Mutating a nanobody against a bacterial carrier domain

The target is a carrier domain-containing protein from Pseudomonadota, and the sequence used here may be just one domain of it. The binding site is a mostly helical surface where hydrophobic side chains lie among acidic ones.

Target sequence: MDYLYEARKILSGCLFVPIEKIGADDAINAAQEVDSLNFALIVVEMENFLKAEVDPVDLLEMRTVRDLARILERGPQ

Starting nanobody: EVQLVESGGGLVQPGGSLRLSCAASGFTSGIIIMGWFRQAPGQEREFVALIEWSGGNTDYSDSARGRFTISRDNAKNTVYLQMNSLKPEDTGVYFCAAFLSLTEDGGPVRTYWGQGTQVTVSS

The predicted pose of the binder on its target:
């Protein structure tokens, strides 16, 4: 499973940014500003992928696309 | 215990209207965002509408924009979805979502879901 690709897909869909503009080491807000509403969408899509709730501490510490991908790879807690 | 209770679903003809309600209770901190997602059989849950609790800013999916209106009553901790011009493709289970802070100081946010209310749009 390419978890970096899956992280980029989620961000592309939630932020309406072409997947090509989302680099693995970019900050999540690099290509488009993230507000509370589109952040909520990102969380929902992460939970859909995991089929489980995302740990709020992981969300607080999530800074980059790679961080998002690590959360997806680790799986449900 | 946090509870989200949806109501207002039902069977309606194409072109008709429904108003969904979702009341939140059992939280100790603040509501940040509430909203609606829907799921048709065999499909993933999809975004419909969100509202920011304090500022009232809203966001809609393309399919909802122009037909659905999300609103809130902060005093009742309740979010509403007014659905007009309903189409058969709107059929599904509509889930209330709430994004609540875990602490009074606005710390980490956690997502909570209601049990869902069925909306069926059929001739």
């Amino acid at each position: 499973m390419d978890y970096l690709y899956e992280a980029r897909k989620i961000l592309s869909g939630c932020l309406f940014v072409p997947i090509e503009k989302i680099g693995a080491d970019d900050a999540i807000n690099a290509a488009q500003e993230v507000d509370s509403l589109n952040f909520a969408l990102i969380v929902v899509e992460m939970e859909n992928f995991l089929k489980a709730e995302v740990d709020p501490v992981d969300l607080l510490e999530m800074r980059t696309v790679r961080d998002l991908a690590r959360i997806l790879e680790r799986g449900p807690q | 215990e946090v509870q989200l209770v949806e109501s207002g679903g039902g069977l309606v003809q194409p072109g008709g209207s429904l108003r969904l309600s979702c009341a939140a209770s059992g939280f100790t901190s603040g509501i940040i965002i509430m909203g609606w997602f829907r799921q048709a059989p065999g499909q993933e849950r999809e975004f419909v509408a969100l509202i920011e609790w304090s500022g009232g800013n809203t966001d809609y999916s393309d399919s909802a924009r122009g037909r659905f209106t999300i609103s809130r009553d902060n005093a009742k901790n309740t979010v509403y979805l007014q659905m007009n011009s309903l189409k058969p493709e709107d059929t599904g289970v509509y889930f209330c979502a709430a994004f609540l802070s875990l602490t009074e100081d606005g710390g980490p946010v956690r997502t909570y879901w209601g049990q869902g209310t069925q909306v069926t749009v059929s001739s």

At the outset, the nanobody's framework residues Phe37, Phe47 and Trp113 together cover target Leu41 and Val44. CDR1 and CDR2 meet target Ser36 and Leu37, while CDR3 reaches target Ala40, Val44, Glu53 and Pro56. Each step mutates the baseline, meaning the best nanobody so far. All structures, and all gains, losses and ties, are computed rather than measured.

The first step is p.Leu50Val/p.Asn57Ile, both in CDR2. Leu50 rests against target Leu37 and Leu41, and Asn57 grazes target Leu37. Predicted affinity falls sharply, and the baseline stays. No reliable binding pose emerges, so it is only an inference that the shorter valine leaves a gap.

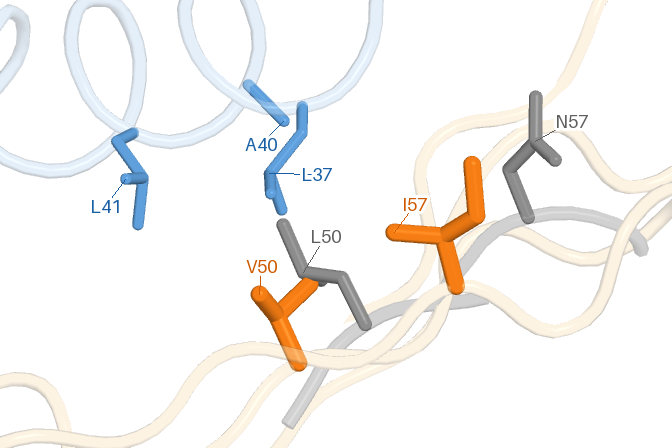
The p.Leu50Val/p.Asn57Ile mutations beside target Leu37, Ala40 and Leu41, with old side chains gray, new ones orange and target residues blue. These views use one predicted model apiece and draw its polar contacts as dashes; the text counts only contacts that most of the models share.

Next, p.Leu50Lys/p.Leu102Ile changes the same CDR2 leucine along with CDR3 Leu102, which contacts target Pro56. The pair is computed to be highly unfavorable. The nanobody cannot be placed with confidence, plausibly because burying a charged lysine against two target leucines is costly.

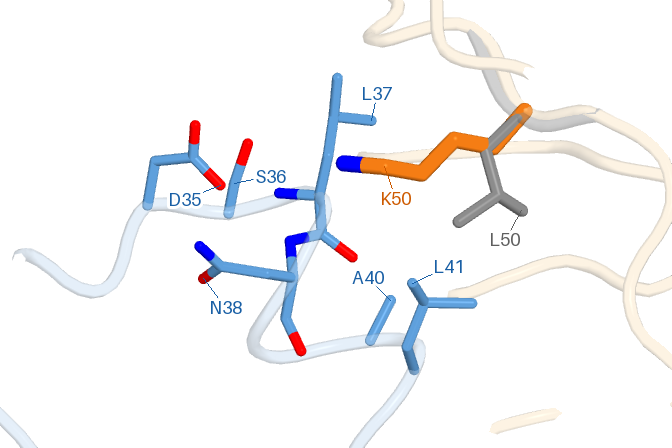
The p.Leu50Lys mutation, overlaid on the earlier pose, with target Asp35, Ser36, Leu37, Asn38, Ala40 and Leu41.

In p.Asn57Arg/p.Phe99His, the peripheral Asn57 changes together with Phe99, which covers target Ala40 and Val44. This variant underperforms badly in silico and yields no trustworthy pose. Histidine may be too polar for that nonpolar patch.

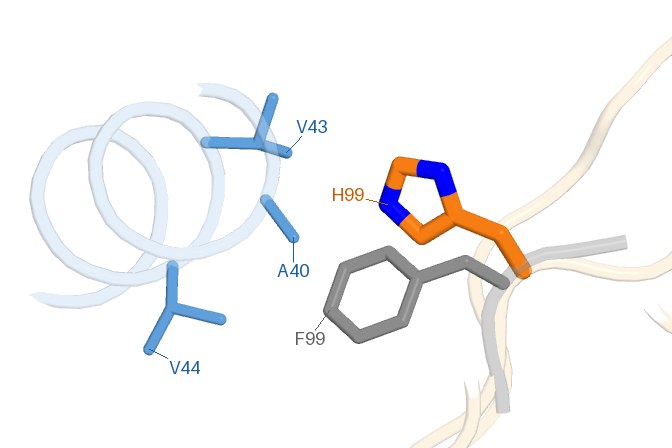
The p.Phe99His mutation, overlaid on the earlier pose, with target Ala40, Val43 and Val44.

The step p.Ile33Val/p.Gly106Pro alters Ile33 in CDR1, which lies against target Ser36 and Leu37, and Gly106 in CDR3, which has no lasting contact. Predicted affinity rises greatly, and both mutations enter the baseline. Val33 keeps the same partners and Pro106 gains none, so the contacts do not explain the gain. Valine may fit more comfortably, or proline may stiffen the loop.

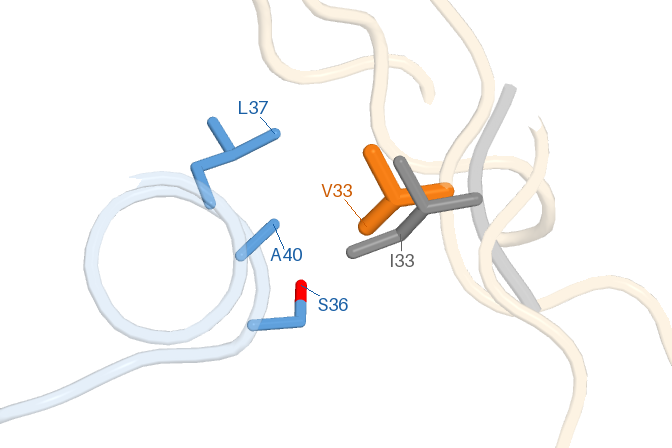
The p.Ile33Val mutation with target Ser36, Leu37 and Ala40.

With p.Glu52Phe/p.Pro108Trp, aromatics replace CDR2 Glu52, now only brushing target Ser36 and Leu37, and CDR3 Pro108, which sits on target Pro56. The result is computed to be strongly unfavorable. There is no dependable pose to inspect, but either ring could crowd the interface.

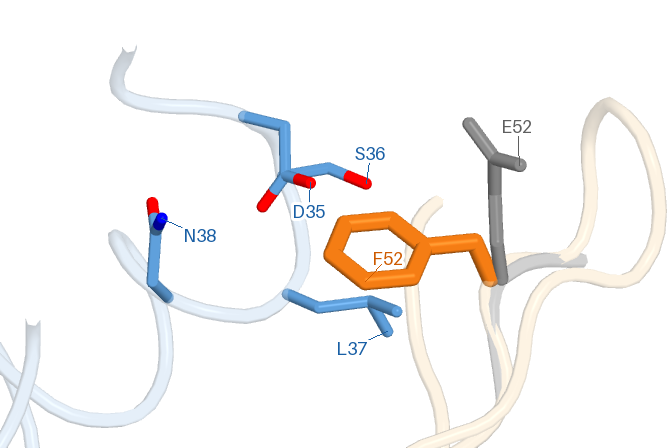
The p.Glu52Phe mutation, overlaid on the earlier pose, with target Asp35, Ser36, Leu37 and Asn38.

The same glutamate changes in p.Glu52Arg/p.Gly107Leu, alongside CDR3 Gly107, which skims target Leu60. The variant underperforms in silico. Arg52 adds no firm contact, while Leu107 and Pro108 reach target Phe39, and Pro108 also meets target Ser36. Framework Glu44 comes close to target Glu45, so charge repulsion or a poorly accommodated arginine may outweigh the added packing.

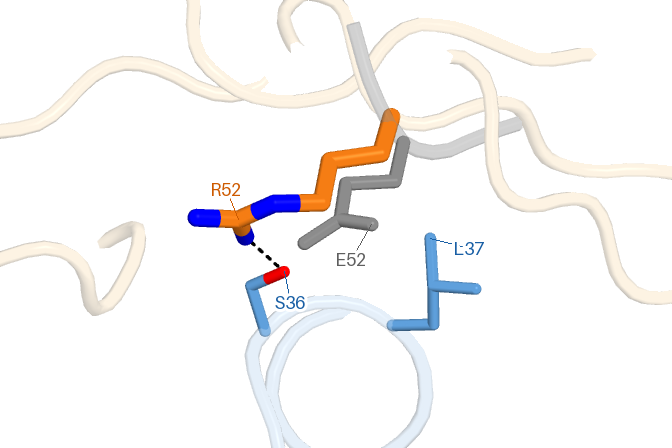
The p.Glu52Arg mutation with target Ser36 and Leu37.

Then p.Asn57Met/p.Leu102Asp alters a faint contact with target Leu37 and a firmer one with target Pro56. Predicted affinity falls steeply, leaving no credible pose. Aspartate is probably a poor substitute for leucine against a nonpolar proline ring on an acidic target.

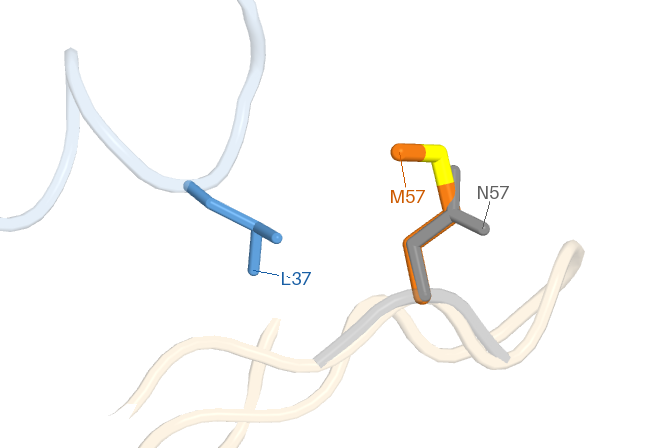
The p.Asn57Met mutation, overlaid on the earlier pose, with target Leu37.

A related step, p.Asn57Tyr/p.Leu102Asp, changes the same two contacts. It underperforms by a wide margin in silico, again with an uncertain pose. The shared Asp102 is the natural suspect, although it is never tested alone.

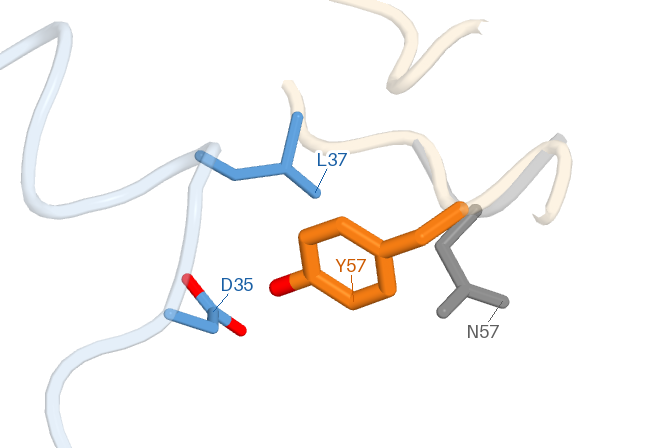
The p.Asn57Tyr mutation, overlaid on the earlier pose, with target Asp35 and Leu37.

In p.Asn57Arg/p.Leu100Ala, the asparagine beside target Leu37 changes along with CDR3 Leu100, which has no steady partner. The pair is computed to be favorable and joins the baseline. Arg57 forms a salt bridge with target Asp35 and lies along target Leu37, Ala100 stays out of contact, and nanobody Glu44 meets target Asn48. Arginine's charged tip and aliphatic stem seem well matched to an acid beside a leucine, which suggests that His99 was the problem in the earlier Arg57 variant.

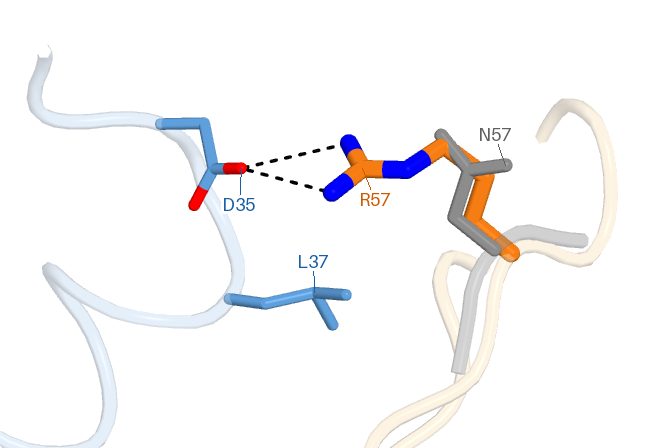
The p.Asn57Arg mutation with target Asp35 and Leu37.

The step p.Asp59Phe/p.Val109Ile enlarges two lightly engaged residues: CDR2 Asp59, near target Leu37 and Leu41, and CDR3 Val109, near target Pro56 and Leu59. Predicted affinity falls. Phe59 packs against target Phe16 and Leu41, and Ile109 against target Phe39. These contacts leave the loss unexplained, a reminder that extra packing need not improve a design.

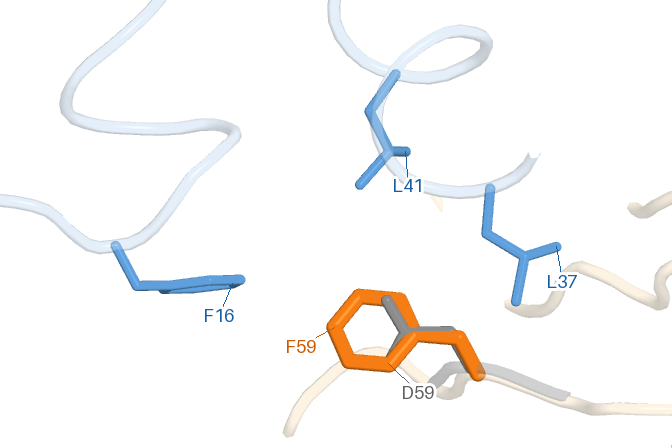
The p.Asp59Phe mutation with target Phe16, Leu37 and Leu41.

Next comes p.Ser29Phe/p.Asp105Ser, at CDR1 and CDR3 positions with no persistent target contact. Predicted affinity is essentially unchanged, and the baseline stays. Neither new residue engages the target, which probably explains the tie. Elsewhere, nanobody Phe99 picks up target Val43, and nanobody Glu44 leaves target Asn48.

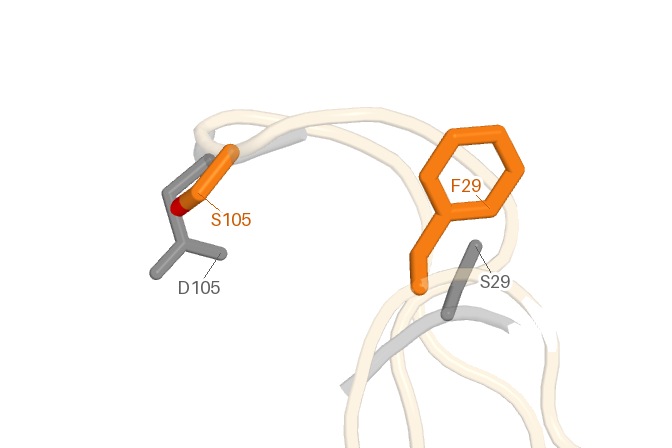
The p.Ser29Phe/p.Asp105Ser mutations, with no target residue close enough to draw.

With p.Val33Ile/p.Leu102Ile, isoleucine replaces both the valine on target Ser36 and Leu37 and the leucine on target Pro56. This is computed to be unfavorable. Both positions keep their partners, so side-chain shape may be what matters. The result fits a preference for Val33 without separating it from an effect at position 102.

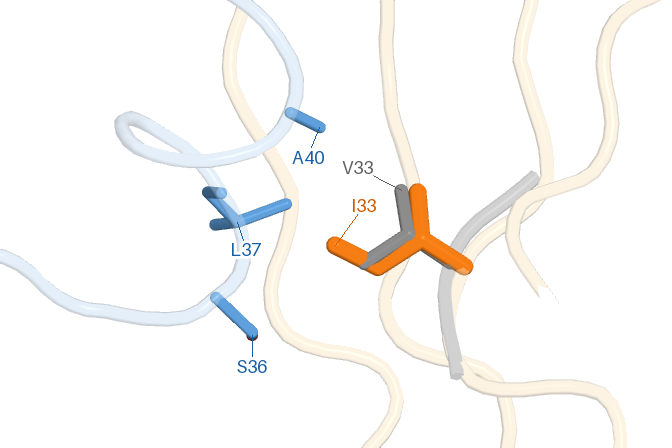
The p.Val33Ile mutation with target Ser36, Leu37 and Ala40.

The step p.Leu50Gly/p.Asp59Tyr changes two residues facing target Leu37 and Leu41, Leu50 closely and Asp59 loosely. Predicted affinity falls a long way. Tyr59 hydrogen-bonds to target Asp35 and contacts target Leu37, but Gly50 hardly reaches that leucine and Arg57 slips off it. Nanobody Phe99 trades target Val44 for Phe39 and Val43, and nanobody Glu52 nears the like-charged target Asp35. Removing the leucine side chain probably hollows out the core and shifts the interface.

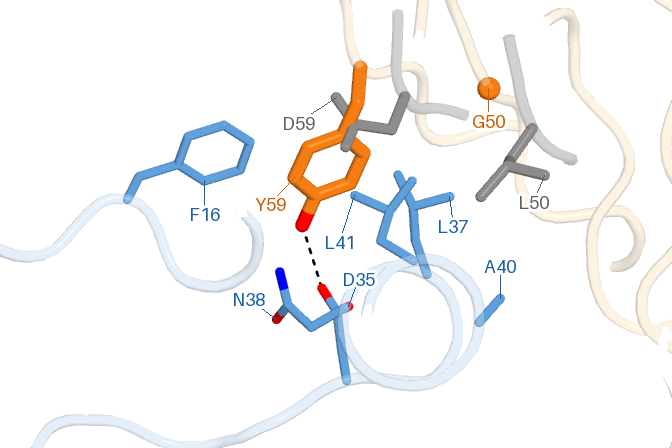
The p.Leu50Gly/p.Asp59Tyr mutations with target Phe16, Asp35, Leu37, Asn38, Ala40 and Leu41.

In CDR3, p.Thr103Gly/p.Arg110Lys replaces Thr103, which has no stable contact, and Arg110, which leans on target Glu53 and Pro56 and forms a salt bridge with the former. The computed effect is neutral, and neither mutation is kept. Lys110 reproduces those interactions, suggesting that either positive side chain serves.

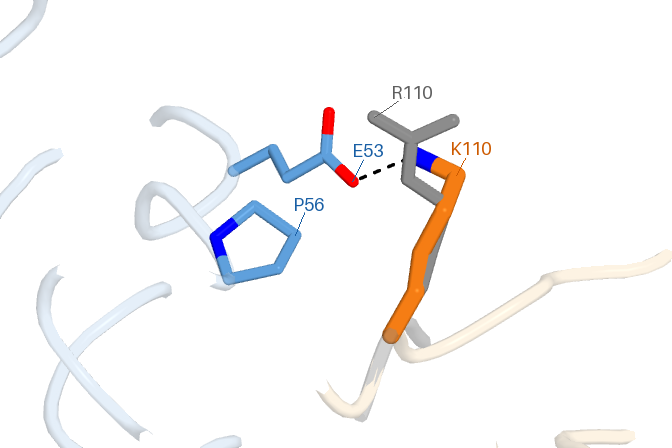
The p.Arg110Lys mutation with target Glu53 and Pro56.

Then p.Asp105Ser/p.Gly107Phe changes the unengaged Asp105 and the glycine that skims target Leu60. The variant outperforms the baseline in silico and replaces it. Phe107 settles against target Val34, Asp35 and Phe39, and Pro108 moves from target Pro56 to Phe39 and Ala40. Meanwhile, nanobody Arg110 loses packing with target Glu53 but keeps the salt bridge, and nanobody Glu44 approaches target Glu45. Ser105 makes no contact and was part of an earlier tie, so the new ring is the likelier source of the gain.

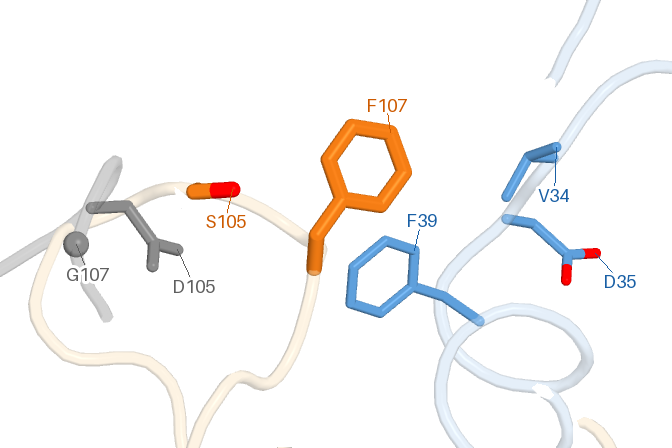
The p.Asp105Ser/p.Gly107Phe mutations, with the old nanobody overlaid on the new pose, beside target Val34, Asp35 and Phe39.

The step p.Ala100Ser/p.Phe107Leu alters the noncontacting Ala100 and the ring on target Val34, Asp35 and Phe39. Predicted affinity holds about level, so the baseline stays. Leu107 contacts target Phe39 and Leu60, Leu102 gains target Leu60, Val109 gains target Phe39, and nanobody Glu44 moves away from target Glu45. Position 107 apparently accepts aliphatic bulk too, which points toward Arg52 as the liability in the earlier Leu107 variant.

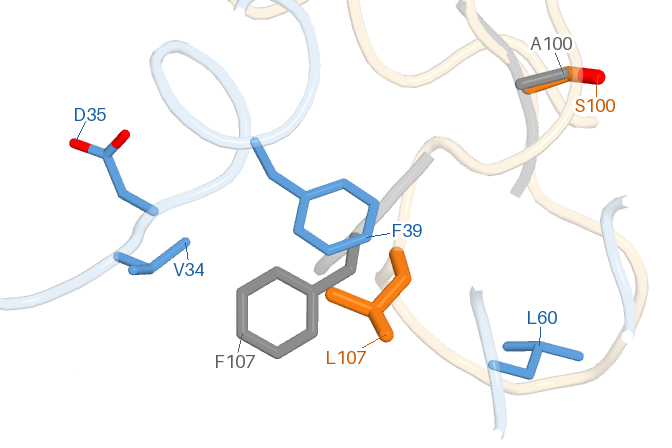
The p.Ala100Ser/p.Phe107Leu mutations with target Val34, Asp35, Phe39 and Leu60.

In p.Asp59Glu/p.Phe107Pro, the same ring is replaced along with Asp59, which just reaches target Leu37. The pair is computed to be very unfavorable. Glu59 remains marginal, while Pro107 has no steady contact, Pro108 loses target Phe39 and Ala40, and Val109 loses target Pro56. Proline probably both removes hydrophobic bulk and bends this stretch of CDR3 away.

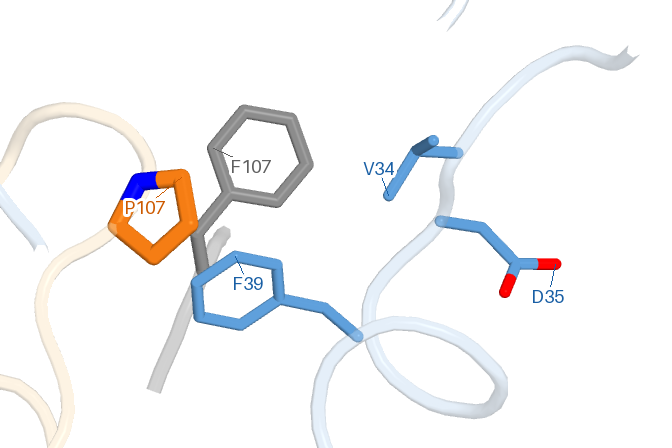
The p.Phe107Pro mutation with target Val34, Asp35 and Phe39.

With p.Leu50Ile/p.Phe99Asn, the changes fall on the leucine against target Leu37 and Leu41 and the phenylalanine over target Ala40 and Val44. The variant underperforms severely in silico, and no convincing pose is found. Polar asparagine likely cannot replace the ring, and isoleucine's different branching may add to the cost.

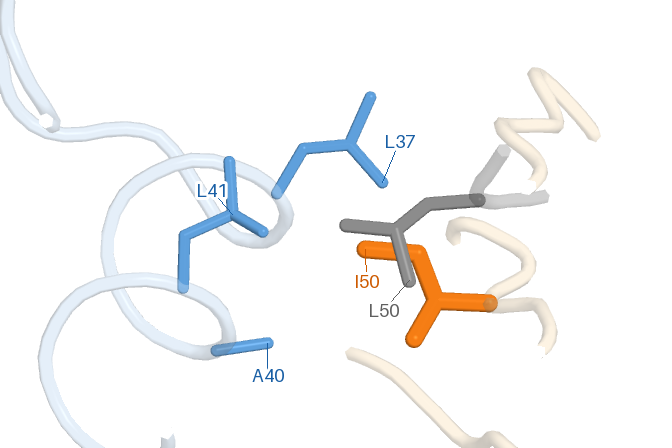
The p.Leu50Ile mutation with target Leu37, Ala40 and Leu41.

The best design overall carries p.Ile33Val/p.Asn57Arg/p.Leu100Ala/p.Asp105Ser/p.Gly106Pro/p.Gly107Phe. It far outperforms the starting nanobody in silico, and its interface is modelled with confidence.

Final nanobody: EVQLVESGGGLVQPGGSLRLSCAASGFTSGIIVMGWFRQAPGQEREFVALIEWSGGRTDYSDSARGRFTISRDNAKNTVYLQMNSLKPEDTGVYFCAAFASLTESPFPVRTYWGQGTQVTVSS

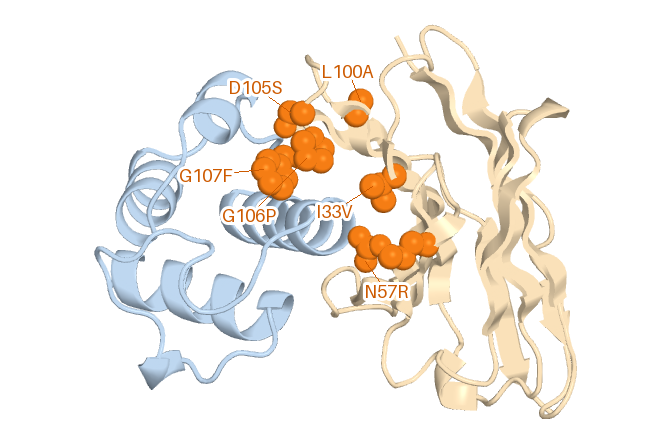
The whole final complex, with the target pale blue, the nanobody pale orange and side chains that differ from the start as orange spheres.

Against this target, the predictions favor a hydrophobic core over target Leu37, Ala40, Leu41 and Val44, supplied by nanobody Phe37, Phe47, Leu50, Phe99 and Trp113. They favor the compact Val33 in combination with Pro106, and a large nonpolar residue, phenylalanine or leucine, at nanobody position 107 against target Phe39. Nanobody Pro108 adds to that patch, and Val109 covers target Pro56, Leu59 and Leu60. At the rim, they favor positive charges facing target acids: Arg57 for target Asp35, and arginine or lysine at position 110 for target Glu53. Hydrogen bonds from nanobody Glu52 to target Ser36 and from nanobody Thr111 to target Glu47 complete the modelled interface.

Because the mutations come in pairs, blame for any single one is tentative. Still, the predictions argue against replacing the nanobody's Leu50, putting polar residues at 99 or aspartate at 102, adding bulky side chains at 52 or aromatics at 59, and placing proline at 107.